# Editing a minibinder against a conjugative DNA transfer protein

We start with a 69-residue minibinder, two helices joined by a loop, lying against a mostly helical surface. Its target is a type IV secretory system conjugative DNA transfer family protein from Enterobacteriaceae. Every complex here is a model, and every binding outcome is a prediction drawn from it, not a measurement.

Here is the target: MTGFRGGKAERAKEIRAALENQRSNLDYMYSFQPLISSEGYLPPVIAEAKDVAHITNEQIRTANRAYDIVVPARFVSNPPTWKSYLLTGLMAQRIELPEPAAMPKDGKQRDIWKKAVALGWSDGRQKADEIFTANFNRLTRDYTGMLRYSTLLQQGMIKAPVITQQQQTVTGDKNRLMLGDKTKRMKQQAEFDINKRSWKPTIR

And here is the starting design: MSKEEEKRKRREEEDKQLEQFYDEIEKYENIFLRFLNGPDDDFSEEELDKFLRAFDRLMEFLKEMILEQ

Computed backbone of the complex, before any changes:
Amino acid sequence: MTGFRGGKAERAKEIRAALENQRSNLDYMYSFQPLISSEGYLPPVIAEAKDVAHITNEQIRTANRAYDIVVPARFVSNPPTWKSYLLTGLMAQRIELPEPAAMPKDGKQRDIWKKAVALGWSDGRQKADEIFTANFNRLTRDYTGMLRYSTLLQQGMIKAPVITQQQQTVTGDKNRLMLGDKTKRMKQQAEFDINKRSWKPTIR
Amino acid sequence: MSKEEEKRKRREEEDKQLEQFYDEIEKYENIFLRFLNGPDDDFSEEELDKFLRAFDRLMEFLKEMILEQ
């Protein structure tokens, strides 16, 4: 246990340092601000699959391309950053020392303990790499999926979320006065538009 | 060749590869930002595919660089 947490924490530290060395590249590649709508929502994440086939004992169904909304649009206060994605589960963690009673008592126990710590250390490092890989894959999926939404929206193949807004000139109570109180609600999520008349003509 | 010279050479090769990836991506980097600002009649599905492939290759390279540190 101690070796695992130690190995994970040290590898997480190495990963954080490596990420800082790549800060400029990551800032350049993963800019979410341009994707935030004027209404303040983050676009949905669209997944694409090409040459799709679904085969049962009774039918074969194929498509050249399929799109799915895998994460719906949502309001955000701040754009996501690559840091919020990649550092999930990899932040600094305090390493606790073993209790004195758990320490090895003789040379044979010491050798067993050293081997267990070394194995745990290696496992901990591997876990940190797995967490980072999953975080990186999720970041890439989400970012490219939001780019894909923008394309489908431009083509008329998807409808933007329907946003309603209520505004009251004055609200509050005896202890608080709010001027221009405004509430935005996502009345309808983004949804595909299967009516081809809405689609932008393709120029060949 | 010393270990320090090998590290320096590897870093130089990595920097060169990064530059090549960025040059490729730069051709397509604003395709989606243009669409975020309004309609664009010049949209190409092929350019989207090229951008996403270049983006994926760069991201895989960066991921491997980070894990190898």

The binder's first helix passes the target's Asn25, Tyr28 and Met29. Its second helix begins with salt bridges to the target's Arg65 and Lys50, sets Phe55 among the target's Met29, Tyr30, Tyr143 and Thr144, and ends near the target's Phe132. We compare each mutant with the parent, meaning the best design so far.

## 1. Binder positions 51, 55 and 59

We begin with lysine in place of Phe51, tyrosine in place of Phe55 and leucine in place of Met59. The predicted verdict is strongly detrimental.

In the parent, Phe51 grazes the target's Leu147, while Phe55 and Met59 share the target's Met29 and Tyr30. The mutant has no reliable placement, so we cannot read its contacts. A charge or hydroxyl may be unwelcome on this greasy surface, but we cannot blame any single edit.

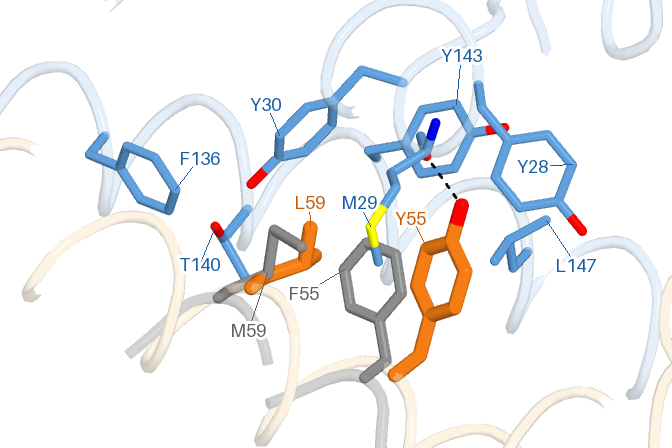
Tyrosine in place of Phe55 and leucine in place of Met59, near the target's Met29, Tyr30 and Phe136, with old side chains gray, new ones orange and target residues blue. Only one of the repeated predictions is pictured each time, with dashes for its possible hydrogen bonds; the text counts only contacts that most of the models share.

## 2. Binder position 59

Now take lysine in place of Met59. Against the parent, it likely wins on binding.

The methionine lies against the target's Met29, Tyr30 and Phe136. Lysine keeps Phe136, reaches the target's Thr140 and hydrogen-bonds to its Asn137, taking over that bond from the binder's Lys63. The site seems to suit a long carbon stem with a polar tip. We carry this edit forward.

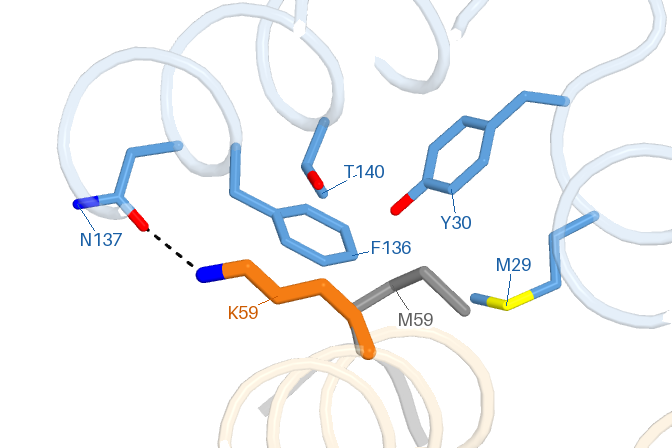
Lysine in place of Met59, with the target's Phe136, Asn137 and Thr140.

## 3. Binder positions 42, 43 and 62

Next come proline in place of Asp42, methionine in place of Phe43 and tryptophan in place of Leu62. Together they are predicted to impair binding.

In the binder's loop, proline gains a backbone hydrogen bond to the target's Arg204, and methionine stays as peripheral as the phenylalanine. On the second helix, tryptophan keeps leucine's partners, the target's Asn25 and Met29, and adds its Gln22 and Phe136. The binder's Ile66 loses that same Gln22, so the ring may crowd its neighbors. We keep the parent.

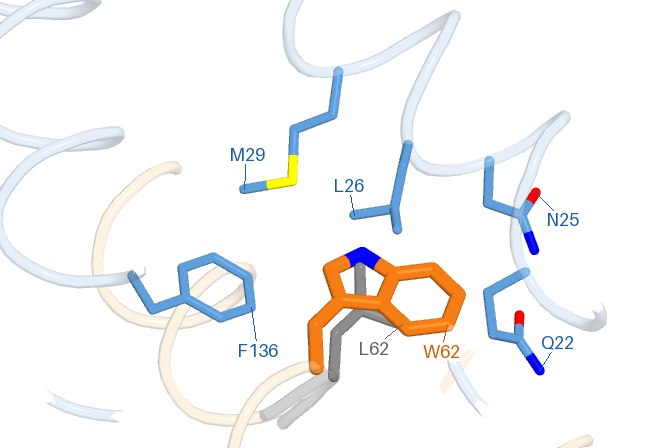
Tryptophan in place of Leu62, among the target's Gln22, Asn25, Met29 and Phe136.

## 4. Binder position 62

With lysine in place of Leu62, predicted affinity falls steeply.

The leucine rests against the target's Asn25 and Met29, whereas the mutant finds no trustworthy binding arrangement. Burying a charge is costly, and that is a plausible reason here. This position appears to favor a moderately sized nonpolar side chain, and leucine stays.

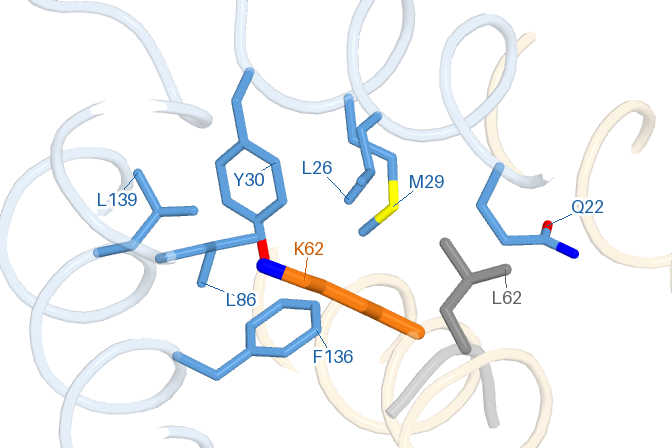
Lysine in place of Leu62, laid onto the parent's pose near the target's Leu26, Met29 and Phe136.

## 5. Binder positions 63, 65 and 66

This mutant has arginine in place of Lys63, arginine in place of Met65 and leucine in place of Ile66. The computed verdict is heavily detrimental.

The binder's Arg63 meets the same target residues as lysine: Phe132, Thr133 and Phe136. Its Arg65 gives up a faint touch on the target's Gln22, and its Leu66 also loses Gln22 while keeping the target's Ala18, Leu19 and Phe132. These modest shifts do not explain so large a drop. The parent stands.

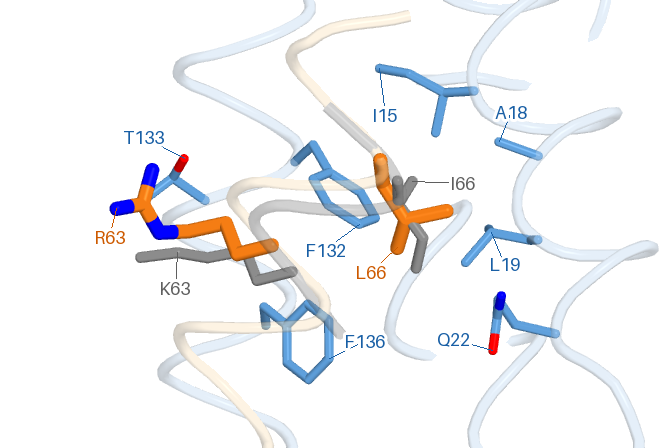
Leucine in place of Ile66 and arginine in place of Lys63, beside the target's Ala18, Leu19, Phe132 and Phe136.

## 6. Binder positions 29, 33 and 51

Consider lysine in place of Glu29, aspartate in place of Leu33 and tyrosine in place of Phe51. This mutant likely beats the parent on binding.

Two glancing contacts become firmer: the binder's Lys29 lies along the target's Tyr28, and its Tyr51 settles against the target's Leu147. Position 33 has no lasting partner either way. Closer packing may explain the gain, though the credit belongs to the set. All three edits go forward.

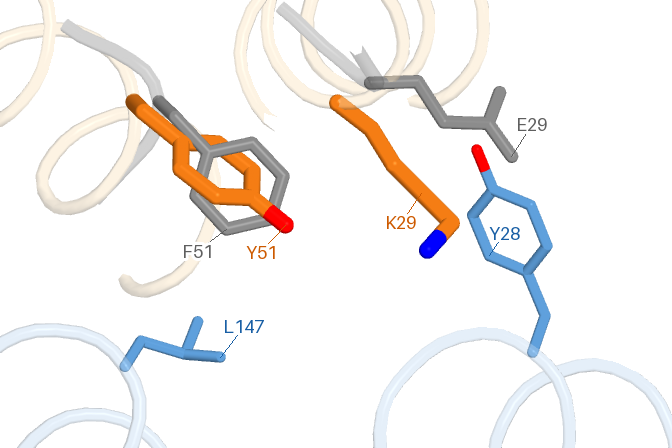
Lysine in place of Glu29 and tyrosine in place of Phe51, with the target's Tyr28 and Leu147.

## 7. Binder positions 26, 51 and 63

Here we have lysine in place of Glu26, tryptophan in place of Tyr51 and proline in place of Lys63. In the model, they severely impair binding.

The binder shifts, and none of the new side chains holds a steady contact. Position 26 loses its brush with the target's Tyr28, position 51 loses the target's Leu147, and position 63 leaves the patch around the target's Phe132. Proline lacks the backbone hydrogen a helix needs, making it a suspect, but it is not tested alone. We drop these edits.

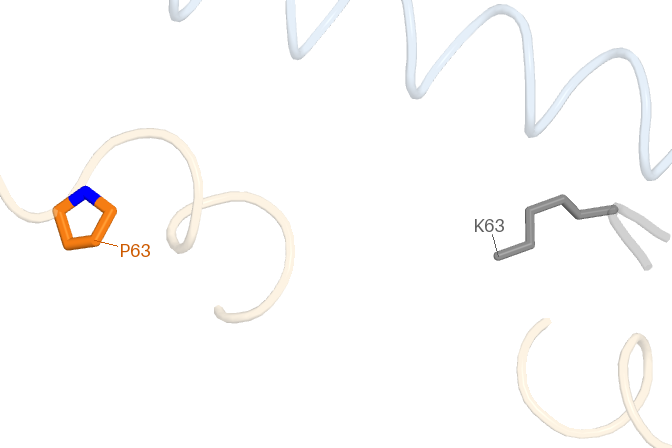
Proline in place of Lys63, with the old binder laid onto the new pose and no target residue near enough to draw.

## 8. Binder positions 14, 25 and 66

With glutamine in place of Glu14, phenylalanine in place of Ile25 and valine in place of Ile66, predicted affinity rises.

The binder's Gln14, like the glutamate, stays off the interface. Where isoleucine only skims the target's Tyr28, Phe25 covers both that ring and the target's Met29. The binder's Val66 trades the target's Gln22 for Ile15, keeping Ala18, Leu19 and Phe132. A broad ring on one patch and a compact side chain on the other may both help. This mutant becomes the parent.

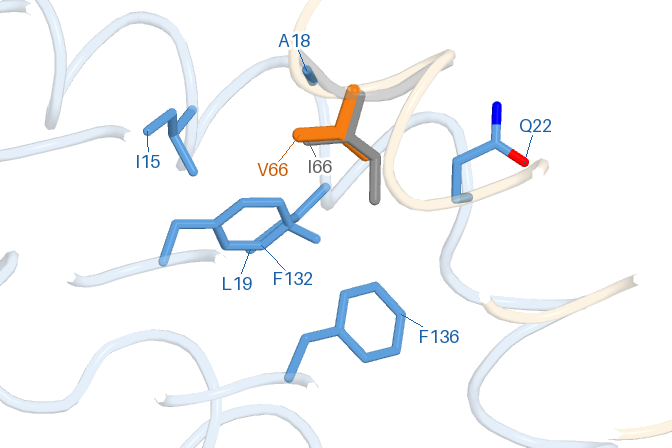
Valine in place of Ile66, with the target's Ile15, Ala18, Leu19 and Phe132.

## 9. Binder position 32

For histidine in place of Phe32, the predicted verdict is detrimental.

Phenylalanine leans on the target's Leu147. Histidine turns to the target's Tyr28, touching it and hydrogen-bonding to its backbone. Meanwhile the binder's Phe35 moves to Leu147, leaving the target's Thr151 and Gln154. The new bond apparently cannot repay the lost nonpolar packing, so phenylalanine stays.

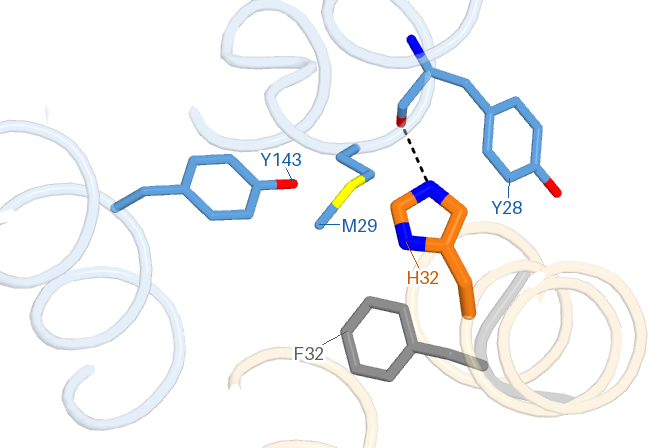
Histidine in place of Phe32, with the old binder laid onto the new pose, near the target's Tyr28, Met29 and Tyr143.

## 10. Binder positions 32, 42 and 63

Now combine histidine in place of Phe32, glutamine in place of Asp42 and isoleucine in place of Lys63. The combination likely loses to the parent on binding.

Histidine again swaps the target's Leu147 for Tyr28, and also reaches its Tyr143. Glutamine forfeits aspartate's salt bridge to the target's Lys200, while isoleucine preserves contact with the target's Phe132 and Phe136. Histidine alone is unfavorable, so we learn little about its companions. Nothing is kept.

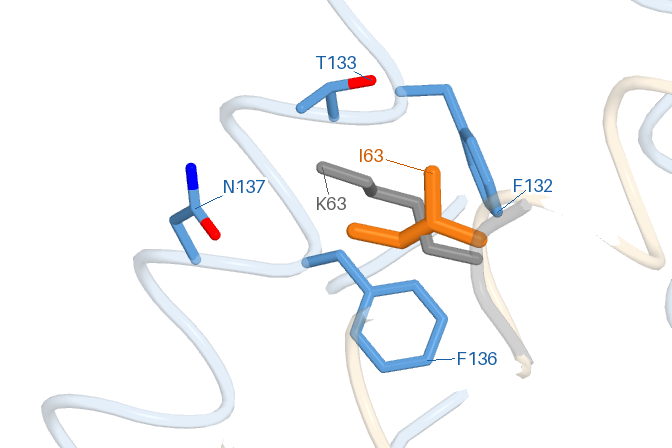
Isoleucine in place of Lys63, beside the target's Phe132 and Phe136.

## 11. Binder position 45

Glutamine in place of Glu45 has essentially no predicted effect on binding.

Glutamate forms a salt bridge with the target's Arg65 but sits near its negatively charged Glu48. Glutamine sheds both interactions, keeps a hydrogen bond to the target's Tyr67, and adds bonds to its Thr151 and Gln155. Gains and losses seem to cancel, and the parent remains.

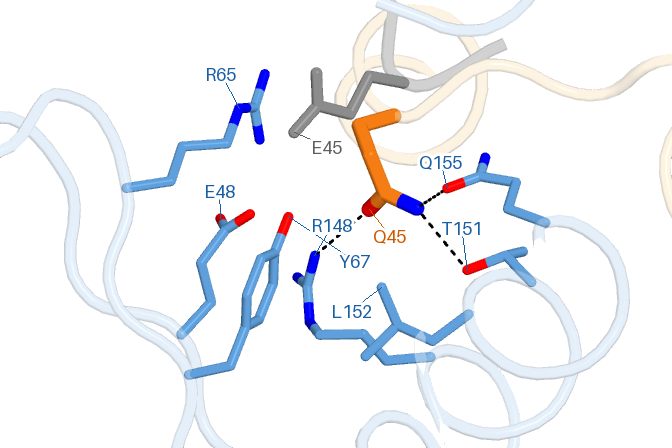
Glutamine in place of Glu45, among the target's Glu48, Arg65, Tyr67, Thr151 and Gln155.

## 12. Binder positions 22, 35 and 52

With glutamine in place of Tyr22, leucine in place of Phe35 and phenylalanine in place of Leu52, computed affinity stays about where it was.

The binder's Gln22 exchanges packing against the target's Asn25 and Tyr28 for a hydrogen bond to Asn25. Its Leu35 gives up the ring's packing around the target's Thr151 and makes a backbone bond to the target's Gln154. Its Phe52 extends from the target's Thr144 to Leu147 and Arg148, perhaps offsetting the rings removed. We stay with the parent.

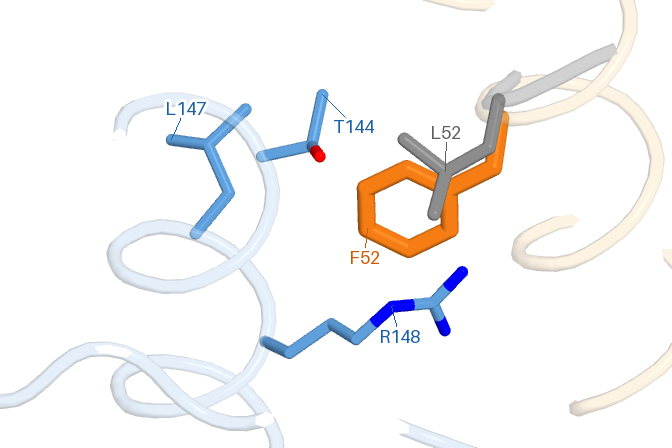
Phenylalanine in place of Leu52, with the target's Thr144, Leu147 and Arg148.

## 13. Binder positions 26, 42 and 69

Take isoleucine in place of Glu26, leucine in place of Asp42 and alanine in place of Gln69. The modeled verdict is inconsequential.

The binder's position 26 lets go of the target's Tyr28, and position 42 loses the salt bridge to the target's Lys200. Its Ala69 leaves the target's Ala18 and makes a backbone bond to the target's Arg11. These edge contacts look negotiable, and the edits are not adopted.

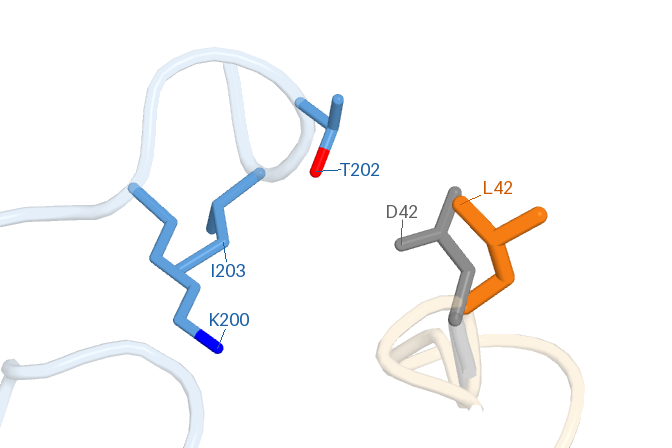
Leucine in place of Asp42, near the target's Lys200, Thr202 and Ile203.

## 14. Binder position 41

Glutamate in place of Asp41 likely ties with the parent on binding.

This loop residue goes from having no regular partner to a backbone hydrogen bond with the target's Gln154. An exposed bond competes with water, which may be why it adds so little. Aspartate stays.

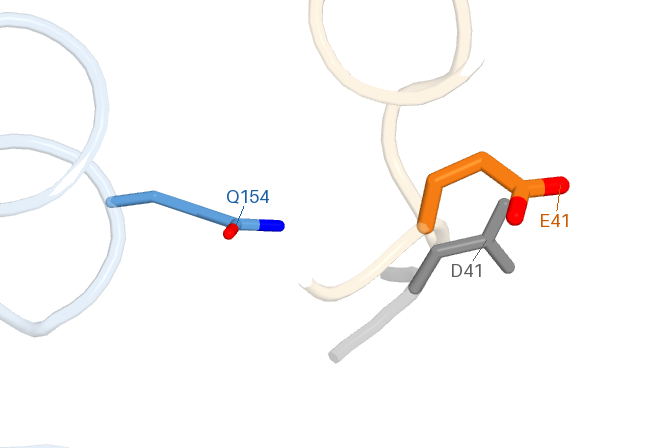
Glutamate in place of Asp41, with the target's Gln154.

## 15. Binder position 40

Glycine in place of Asp40 is expected to leave binding much the same.

Neither residue holds on to the target, so this loop side chain appears dispensable for binding. The parent is unchanged.

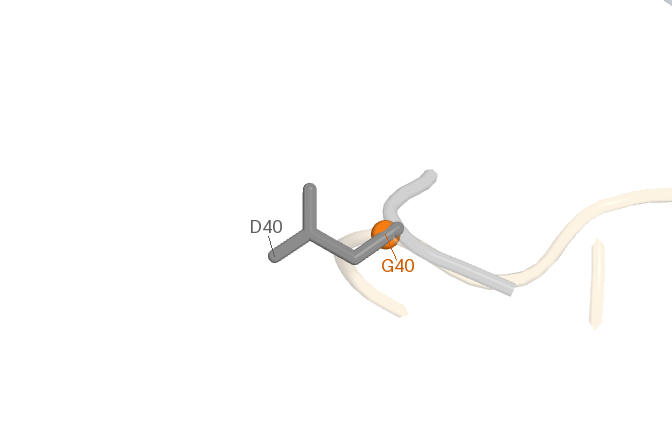
Glycine in place of Asp40, with no target residue close enough to show.

## 16. Binder positions 32, 45 and 63

With histidine in place of Phe32, glutamine in place of Glu45 and isoleucine in place of Lys63, predicted affinity falls.

Histidine again abandons the target's Leu147 for its Tyr28, and the binder's Tyr22, Phe25 and Glu26 all lose that ring. Glutamine touches the target's Arg65 without a salt bridge, and isoleucine retains the target's Phe132 and Phe136. Histidine is the likeliest cause, given its result alone. We keep the parent.

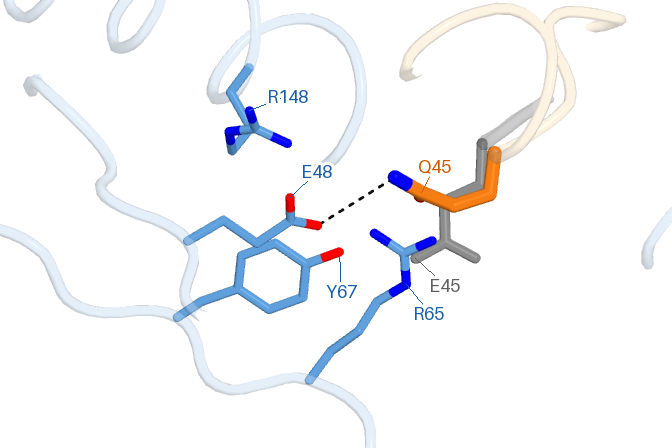
Glutamine in place of Glu45, near the target's Glu48, Arg65 and Tyr67.

## The resulting design and what this target wants

The best design overall is mutant 8: MSKEEEKRKRREEQDKQLEQFYDEFEKYKNIFDRFLNGPDDDFSEEELDKYLRAFDRLKEFLKEMVLEQ

It carries Gln14, Phe25, Lys29, Asp33, Tyr51, Lys59 and Val66. It is predicted to bind far better than the start, with a confidently modeled interface.

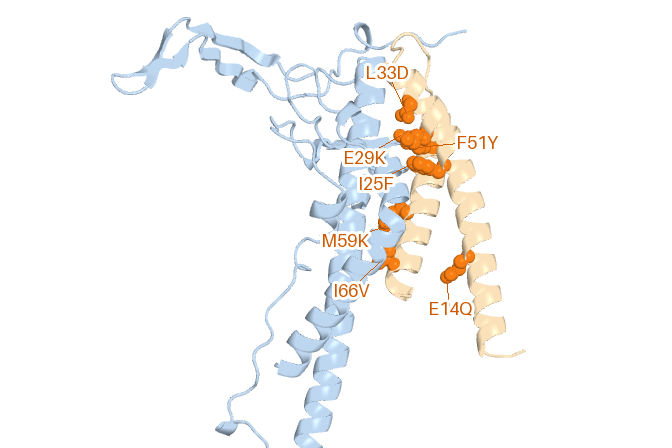
The whole final complex, with the target pale blue, the binder pale orange and side chains that differ from the start as orange spheres.

The predictions favor a largely nonpolar center. The binder's Phe55 sits among the target's Met29, Tyr30 and Tyr143, its Phe25 covers the target's Tyr28 and Met29, and its Phe32 and Tyr51 meet the target's Leu147. Farther along, they favor leucine at binder position 62 and a compact valine at 66, facing the target's Ile15, Ala18 and Leu19. At binder position 59 they favor lysine, its stem against the target's Phe136 and its tip at Asn137. The support for positions 32, 59 and 62 comes from single edits, while the other choices rest on grouped ones.

The binder's loop and its salt bridge at position 45 look more forgiving. What the predictions advise against is lysine at binder position 62, histidine at 32 and, less certainly, proline within the second helix.